Designing an antibody Fv against a Paraburkholderia glutaredoxin family protein

Target sequence: MQTRTKPPRLVLYGRAWCHLCDDMHAALAPLAAAAGAQIEVIDVDSDPAFQALYDELVPVLLGDGVELCHYHLDEARVRAALGLGV

Starting Fv, numbered sequentially along each chain: VH: QVQLVQSGAEVKKPGASVKVSCRASGYTFTDHRLHWVRQAPGQGLEWMGWSFAKVGMTNYTQKFQGRVTLTTDTSINTAYMELSRLRPDDTAVYYCARSFRDPGRPPRLDPWGQGTLVTVSS VL: QSVLTQPPSASGSPGQSVTISCTGTSNGLGGYNYVSWYQHHPGKAPKLMIYEDSKRPSGVPDRFSGSKSGNTASLTVSGLQAEDEADYYCNSILDPLTRVFGGGTKLTVL

Folding the sequences together gives this model.
């Protein structure tokens, strides 16, 4: 079992009225809570730079700046990033 | 009626440049990326890149780095693809296509322009 | 080469069903990437046949269907007709900035 001294920064890019975004956030929340990690939610429509990168891929989840998954939560990859067991 | 109408066929010599236009109508031009895709004779569809007028940004494959310029003119809802230093193997039909998505869903390419044949020969 | 692999050809007789596959490299289609399928008759614009793995745009006959299981997407054409003879391409978004087409499958109606 590996432990982390500090959970990665979780950034979820999403937008309003987005079922996939709501679904990913709901699936992520218990995993983040288990690891003591905070979820930063960013509205892609708040900044043209976010739109240029993520407009067509929301929701996008990053851990420490690296994409973990998009559209749907990849639980195995997120658990690995958070130092949680399988 | 959503449409993409492209400029007419071109014949060019090696070393020249070509600029293909794609005029959009029937939708908010700046809300959607516009993609460029080509097909050389006997080959499959090859994605070249996109422009996104809302944010003034473009992206393209490394294969065309230094030779392709994608621009837009929002006053006339038109996108342009310019390919420089043409070679005979740039002979292809060039298409534009709109990237469209329903809210919160992944995109698709719909509609496509009618295509522009660019022939590069001596 | 393309990161989406399709067979170069497929064939069937009128009335039969034909399935065209599209397989991602490194599990690229598995789980969370959506596939679209395009029909291309030479001399015409490509036409969207299937999006989001299995959805059909208005005006596309229901004999065209799509599915995805694991890292492989499939386009099935049932009740094959002469007009279905065309090239078929899969397409997906595999990263935020690029798009990729499969190599294409020439469907011949015998």
């Amino acid at each position: 079992m590996q432990t982390r001294t500090k959970p990665p920064r979780l950034v979820l890019y999403g937008r309003a009225w987005c079922h996939l975004c709501d679904d990913m956030h709901a699936a992520l929340a218990p995993l983040a809570a288990a690891a003591g990690a905070q979820i930063e939610v960013i509205d892609v429509d708040s900044d043209p730079a976010f739109q240029a990168l993520y407009d067509e891929l929301v929701p996008v989840l990053l851990g420490d700046g690296v994409e973990l998954c998009h559209y749907h939560l990849d639980e195995a990859r997120v658990r690995a990033a958070l130092g949680l067991g399988v | 009626q959503v449409q993409l109408v492209q400029s007419g066929a071109e014949v060019k010599k090696p070393g020249a440049s070509v600029k293909v236009s794609c005029r959009a109508s029937g939708y908010t031009f700046t809300d959607h990326r516009l993609h460029w895709v080509r097909q050389a004779p006997g080959q499959g569809l090859e994605w070249m890149g996109w422009s996104f007028a809302k944010v003034g940004m473009t992206n393209y494959t490394q294969k065309f780095q230094g030779r392709v310029t994608l621009t837009t003119d929002t006053s006339i809802n038109t996108a342009y693809m310019e390919l420089s230093r043409l070679r005979p193997d740039d002979t292809a039909v060039y298409y534009c296509a709109r990237s469209f998505r329903d809210p919160g869903r992944p995109p698709r390419l719909d509609p496509w322009g009618q295509g522009t044949l660019v022939t590069v020969s001596s | 080469q393309s990161v989406l692999t399709q067979p170069p050809s497929a064939s069937g007789s009128p009335g039969q069903s034909v399935t065209i596959s599209c397989t991602g490299t490194s599990n690229g289609l598995g789980g969370y990437n959506y596939v679209s399928w395009y029909q291309h008759h030479p001399g015409k614009a490509p036409k969207l046949m299937i999006y989001e793995d299995s959805k059909r745009p208005s005006g596309v006959p229901d004999r065209f269907s799509g599915s995805k299981s694991g890292n492989t997407a499939s386009l099935t054409v049932s009740g094959l007709q002469a007009e279905d003879e065309a090239d078929y391409y899969c397409n997906s978004i595999l990263d935020p900035l690029t798009r990729v087409f499969g190599g294409g499958t020439k469907l011949t109606v015998l």

Every structure here, and every rise, fall or lack of change in affinity, is computed rather than measured.

What happens with heavy-chain P107T and light-chain Y34K? The proline rests against target E56, while the tyrosine lies against target Y71 and H72 and hydrogen-bonds to H72.

Prediction: Affinity decreases, and the starting design remains the current lead. The Fv has no reliable placement on the target. Losing either ring may remove useful packing.

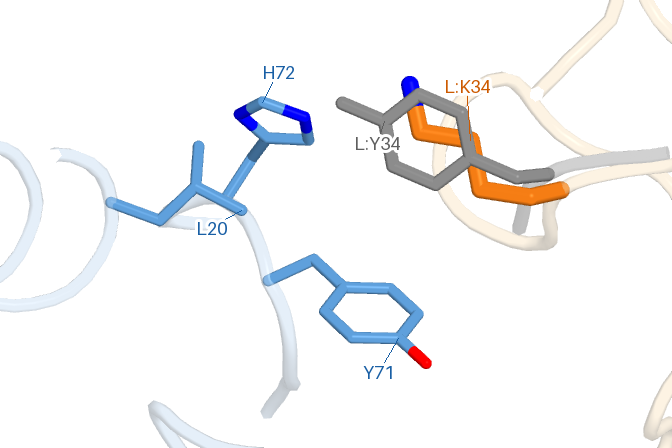
Light-chain Y34K overlaid on the earlier pose near target L20, Y71 and H72, with the old side chain gray, the new one orange and target residues blue. Each close-up shows one of several predicted models, with close polar atoms joined by dashes; some don't hold up in repeat predictions, and the text doesn't count them.

What does heavy-chain R101T do? The arginine forms a salt bridge and a backbone hydrogen bond with target D55, but also presses against the positively charged target R15.

Prediction: Affinity is essentially unchanged, and the mutation is not kept. Threonine makes no lasting contact. Perhaps relief from repulsion by R15 offsets the lost attraction to D55.

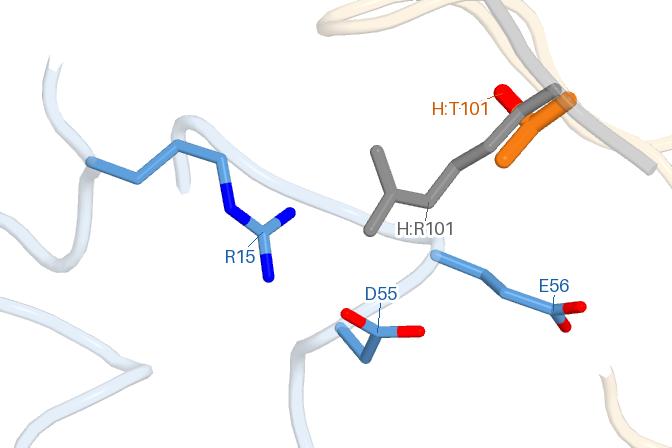
Heavy-chain R101T near target R15, D55 and E56.

How does light-chain I93L fare? This CDR-L3 isoleucine only grazes target E56, L57 and Y71.

Prediction: Affinity increases greatly, making this variant the current lead. Leucine brushes target L57, H70 and Y71, while polar links disappear elsewhere, including the salt bridge from light-chain R99 to target E56. The contacts do not explain the gain, though leucine's different branching may fit the loop better.

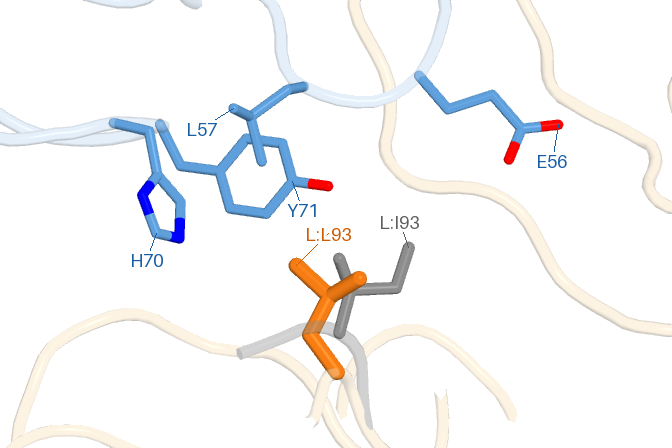
Light-chain I93L near target E56, L57, H70 and Y71.

What comes of heavy-chain M57R, P103Y and P106R? M57 sits against target A52, P103 skims target W17, and P106 rests on target Y71.

Prediction: Affinity decreases sharply. R57 still meets A52, Y103 packs against W17, and R106 contacts target L20 and Y71 and hydrogen-bonds to the backbone of target V58. However, heavy-chain R101 loses its backbone bond to target D55, and heavy-chain R105 leaves L20. Replacing both prolines may unsettle CDR-H3.

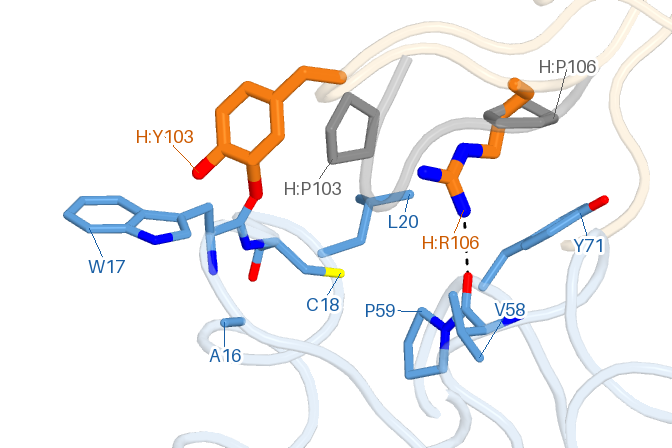
Heavy-chain P106R and P103Y near target W17, L20, V58 and Y71.

What about heavy-chain H32N and F100V with light-chain Y32R? Neither heavy-chain residue consistently touches the target, and the tyrosine leans on target H72.

Prediction: This combination decreases affinity. R32 forms a salt bridge with target D74, N32 and V100 stay out of contact, and heavy-chain R101 loses its backbone bond to target D55. F100 might support CDR-H3 from within, but its role is not isolated.

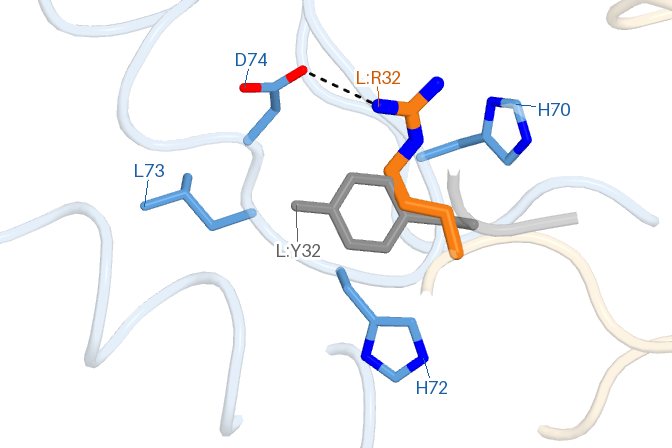
Light-chain Y32R near target H70, H72, L73 and D74.

How do heavy-chain V55L and P107R affect binding? The valine covers target P48 and A52, and the proline lies against target E56.

Prediction: Affinity decreases and the Fv shifts. L55 meets target D47, P48 and Q51, while R107 pairs with target D55 but approaches the like-charged target R15. Heavy-chain R33 trades its links to A52 and E56 for Q51 and D55. The larger side chains may push the Fv off a better fit.

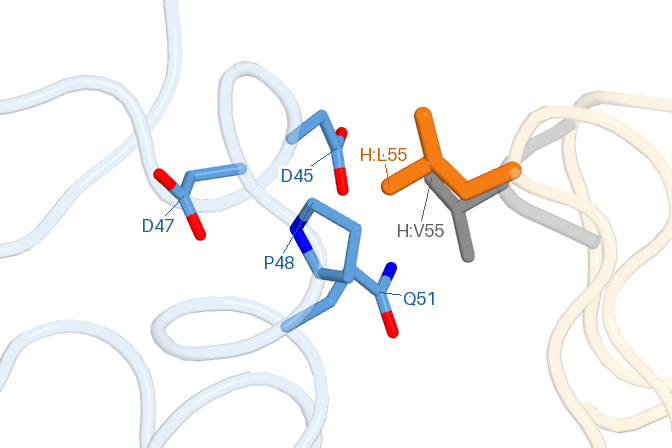
Heavy-chain V55L near target D47, P48 and Q51, with the old binder overlaid on the new pose.

What follows from heavy-chain F52Y and M57Y with light-chain N33S? F52 packs against target Q51 and D55, M57 against target A52, and N33 hydrogen-bonds to target H70.

Prediction: The result is a decrease in affinity. Y52 hydrogen-bonds to D55 but leaves Q51, Y57 stays on A52, and heavy-chain R33 gains bonds to Q51 and D55. Serine appears too short to reach H70, a loss that may outweigh those additions.

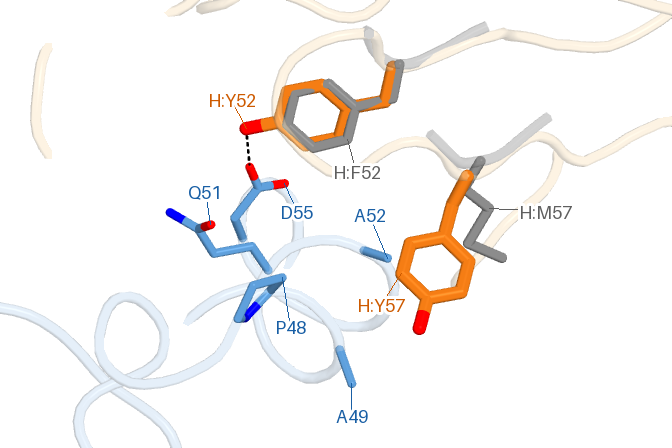
Heavy-chain F52Y and M57Y near target Q51, A52 and D55.

What if heavy-chain M57K accompanies light-chain Y32R? The methionine contacts target A52, and the tyrosine contacts target H72.

Prediction: Affinity increases, and this variant becomes the current lead. K57 hardly reaches A52, while R32 again forms a salt bridge with target D74. That charge pairing plausibly helps, although it did not rescue the earlier Y32R variant, and the lysine may also contribute.

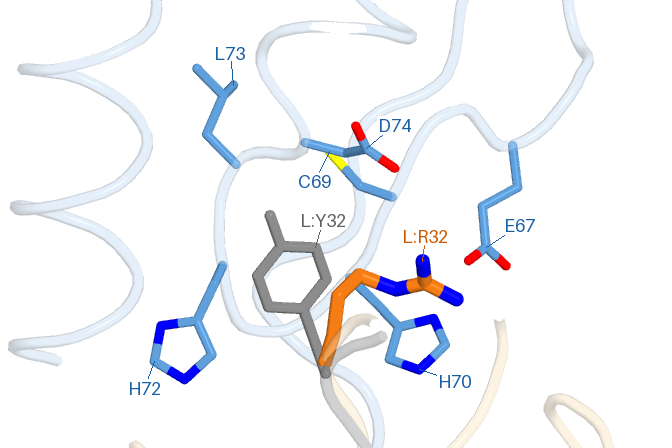
Light-chain Y32R near target H72, L73 and D74.

What is the effect of heavy-chain W50V and V55M? The tryptophan lightly touches target A52, and the valine sits on target P48 and A52.

Prediction: A large decrease in affinity follows, with no dependable binding pose. The tryptophan may brace the surrounding loops, or methionine may be too long for a spot that suits compact valine.

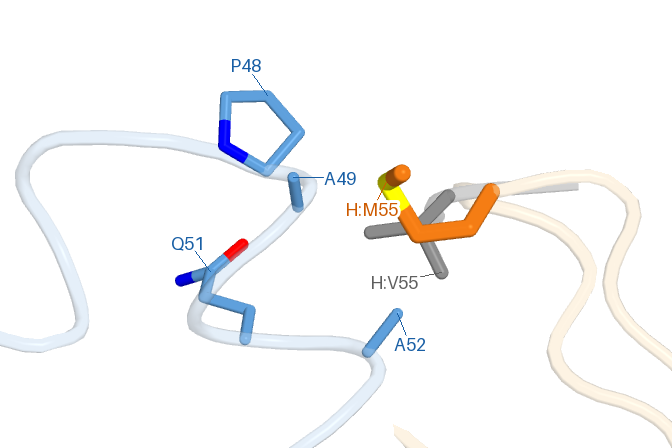
Heavy-chain V55M near target P48, Q51 and A52.

Where do light-chain L93Y and P96L lead? Within CDR-L3, the leucine contacts target Y71 and the proline contacts target L57.

Prediction: Affinity decreases markedly, and the Fv's position becomes uncertain. Tyrosine could crowd Y71, and removing the proline could loosen the loop.

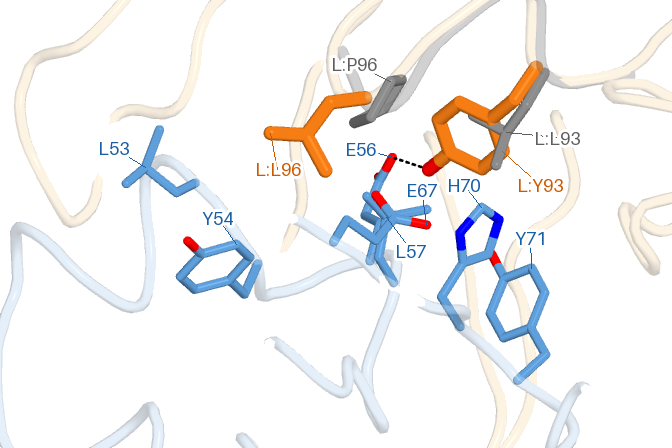
Light-chain L93Y and P96L near target L57, H70 and Y71.

What results from heavy-chain H32N and P103G with light-chain L94A? H32 and L94 have no regular target partner, and P103 just reaches target W17.

Prediction: Affinity increases, so all three mutations enter the current lead. N32 and A94 remain out of contact, and G103 grazes target R15. Heavy-chain P106 now also packs against target L20, and light-chain R32 hydrogen-bonds to the backbone of target H72. Smaller residues may let the loops settle closer, though no single mutation can be credited.

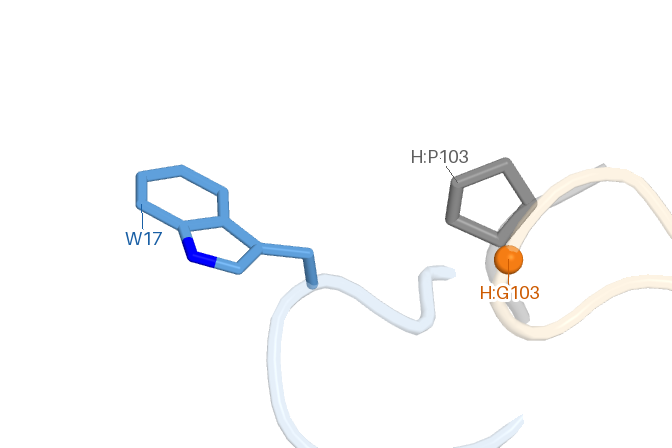
Heavy-chain P103G near target W17.

How do heavy-chain F52Y and K57F perform with light-chain R32Y? F52 lies against target Q51 and D55, and K57 skims target A52. R32 forms a salt bridge with target D74 and hydrogen-bonds to the backbone of target H72 and L73.

Prediction: Affinity decreases steeply. Y52 adds a hydrogen bond to D55 and F57 packs against A52, but Y32 lies against target C69 and H70. Giving up the arginine's polar network is a likely cost.

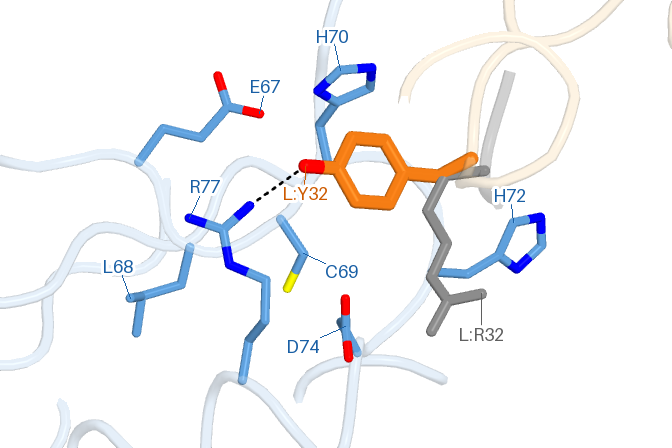
Light-chain R32Y near target C69, H70, H72 and D74.

What do heavy-chain K54L and G104Y do alongside light-chain Y34L? K54 brushes target Q51, and G104 lies lightly against target R15, W17, C18, L20 and V58. Y34 packs against target Y71 and H72, hydrogen-bonding to H72.

Prediction: The decrease in affinity is large. L54 still brushes Q51, Y104 presses against R15, W17 and C18, and L34 keeps only Y71. Heavy-chain R101 and light-chain R32 lose backbone bonds to target D55 and H72, respectively. Crowding at position 104 and the lost hold on H72 could both matter.

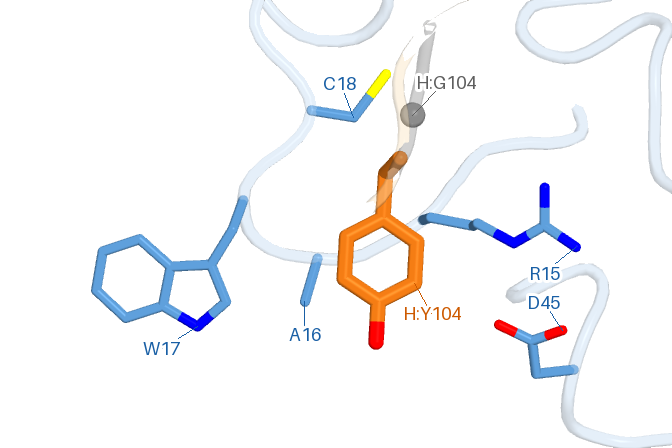
Heavy-chain G104Y near target R15, W17 and C18.

What happens with heavy-chain K54Q and G103W? The lysine makes only slight contact with target Q51, as does the glycine with target R15.

Prediction: Affinity decreases substantially. Q54 hydrogen-bonds to Q51, and W103 packs against target R15 and W17 and bonds to the backbone of target A16. Yet heavy-chain P106 leaves target L20, and light-chain P96 leaves target L57. The bulky ring may prop the Fv away from these hydrophobic residues.

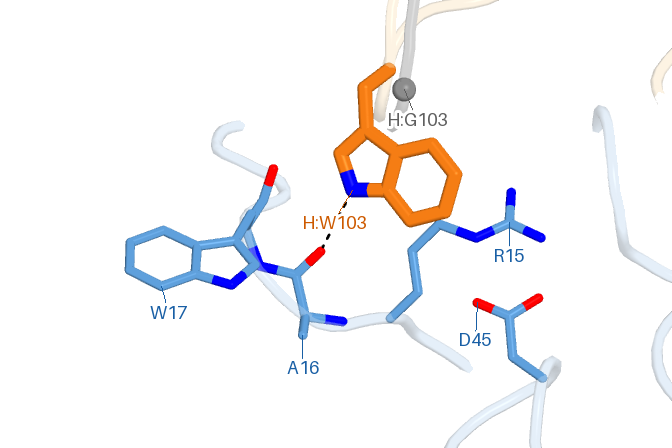
Heavy-chain G103W near target R15, A16 and W17.

How does heavy-chain R33L fare with light-chain Y34H and L93F? R33 forms a salt bridge with target E56 and hydrogen-bonds to the backbone of target A52. Y34 rests on target Y71 and hydrogen-bonds to target H72, while L93 grazes target L57, H70 and Y71.

Prediction: Affinity decreases heavily, and no trustworthy pose emerges. Leucine cannot replace the arginine's charge or hydrogen bonding, though either light-chain mutation could share responsibility.

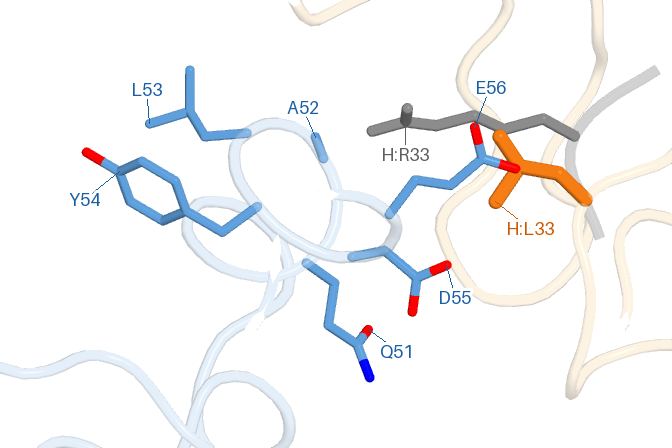
Heavy-chain R33L near target A52, D55 and E56.

The best design overall carries heavy-chain H32N, M57K and P103G with light-chain Y32R, I93L and L94A. Its modelled interface is confident, and its predicted affinity is far above the starting design's.

Final sequence: VH: QVQLVQSGAEVKKPGASVKVSCRASGYTFTDNRLHWVRQAPGQGLEWMGWSFAKVGKTNYTQKFQGRVTLTTDTSINTAYMELSRLRPDDTAVYYCARSFRDGGRPPRLDPWGQGTLVTVSS VL: QSVLTQPPSASGSPGQSVTISCTGTSNGLGGRNYVSWYQHHPGKAPKLMIYEDSKRPSGVPDRFSGSKSGNTASLTVSGLQAEDEADYYCNSLADPLTRVFGGGTKLTVL

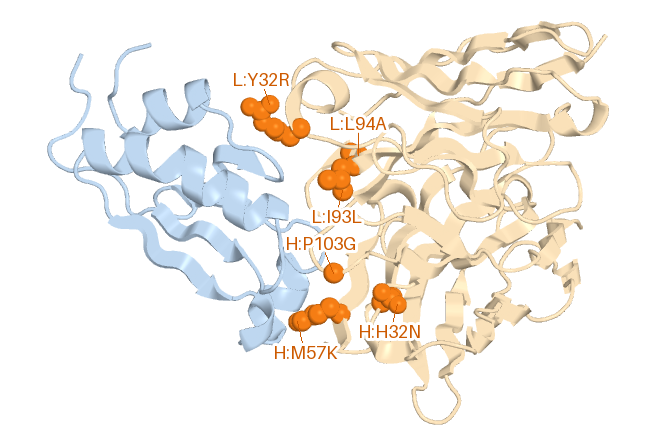
The final complex, with the target pale blue, the binder pale orange and side chains that differ from the start as orange spheres.

What does this target want from a binder?

The predictions favor arginines facing its acidic residues, heavy-chain R33 at target E56 and light-chain R32 at target D74, with heavy-chain S99 also hydrogen-bonding to E56. They favor light-chain Y34 against target Y71 and H72, and light-chain N33 as a polar partner for target H70. Heavy-chain R101 appears replaceable, perhaps because target R15 offsets its attraction to D55.

Elsewhere they favor a close nonpolar fit: heavy-chain F52 over target Q51 and D55, heavy-chain V55 on target P48 and A52, heavy-chain P106 on target L20 and Y71, heavy-chain P107 on target E56, and light-chain P96 on target L57. Leucine at light-chain position 93 is the only predicted gain traced to a single mutation.

They disfavor aromatic rings at light-chain position 93 and heavy-chain positions 57, 103 and 104, larger residues at heavy-chain position 55, and replacing light-chain Y34, although each of these was tried only in combination. Added contacts often accompany lower predicted affinity when existing ones are lost.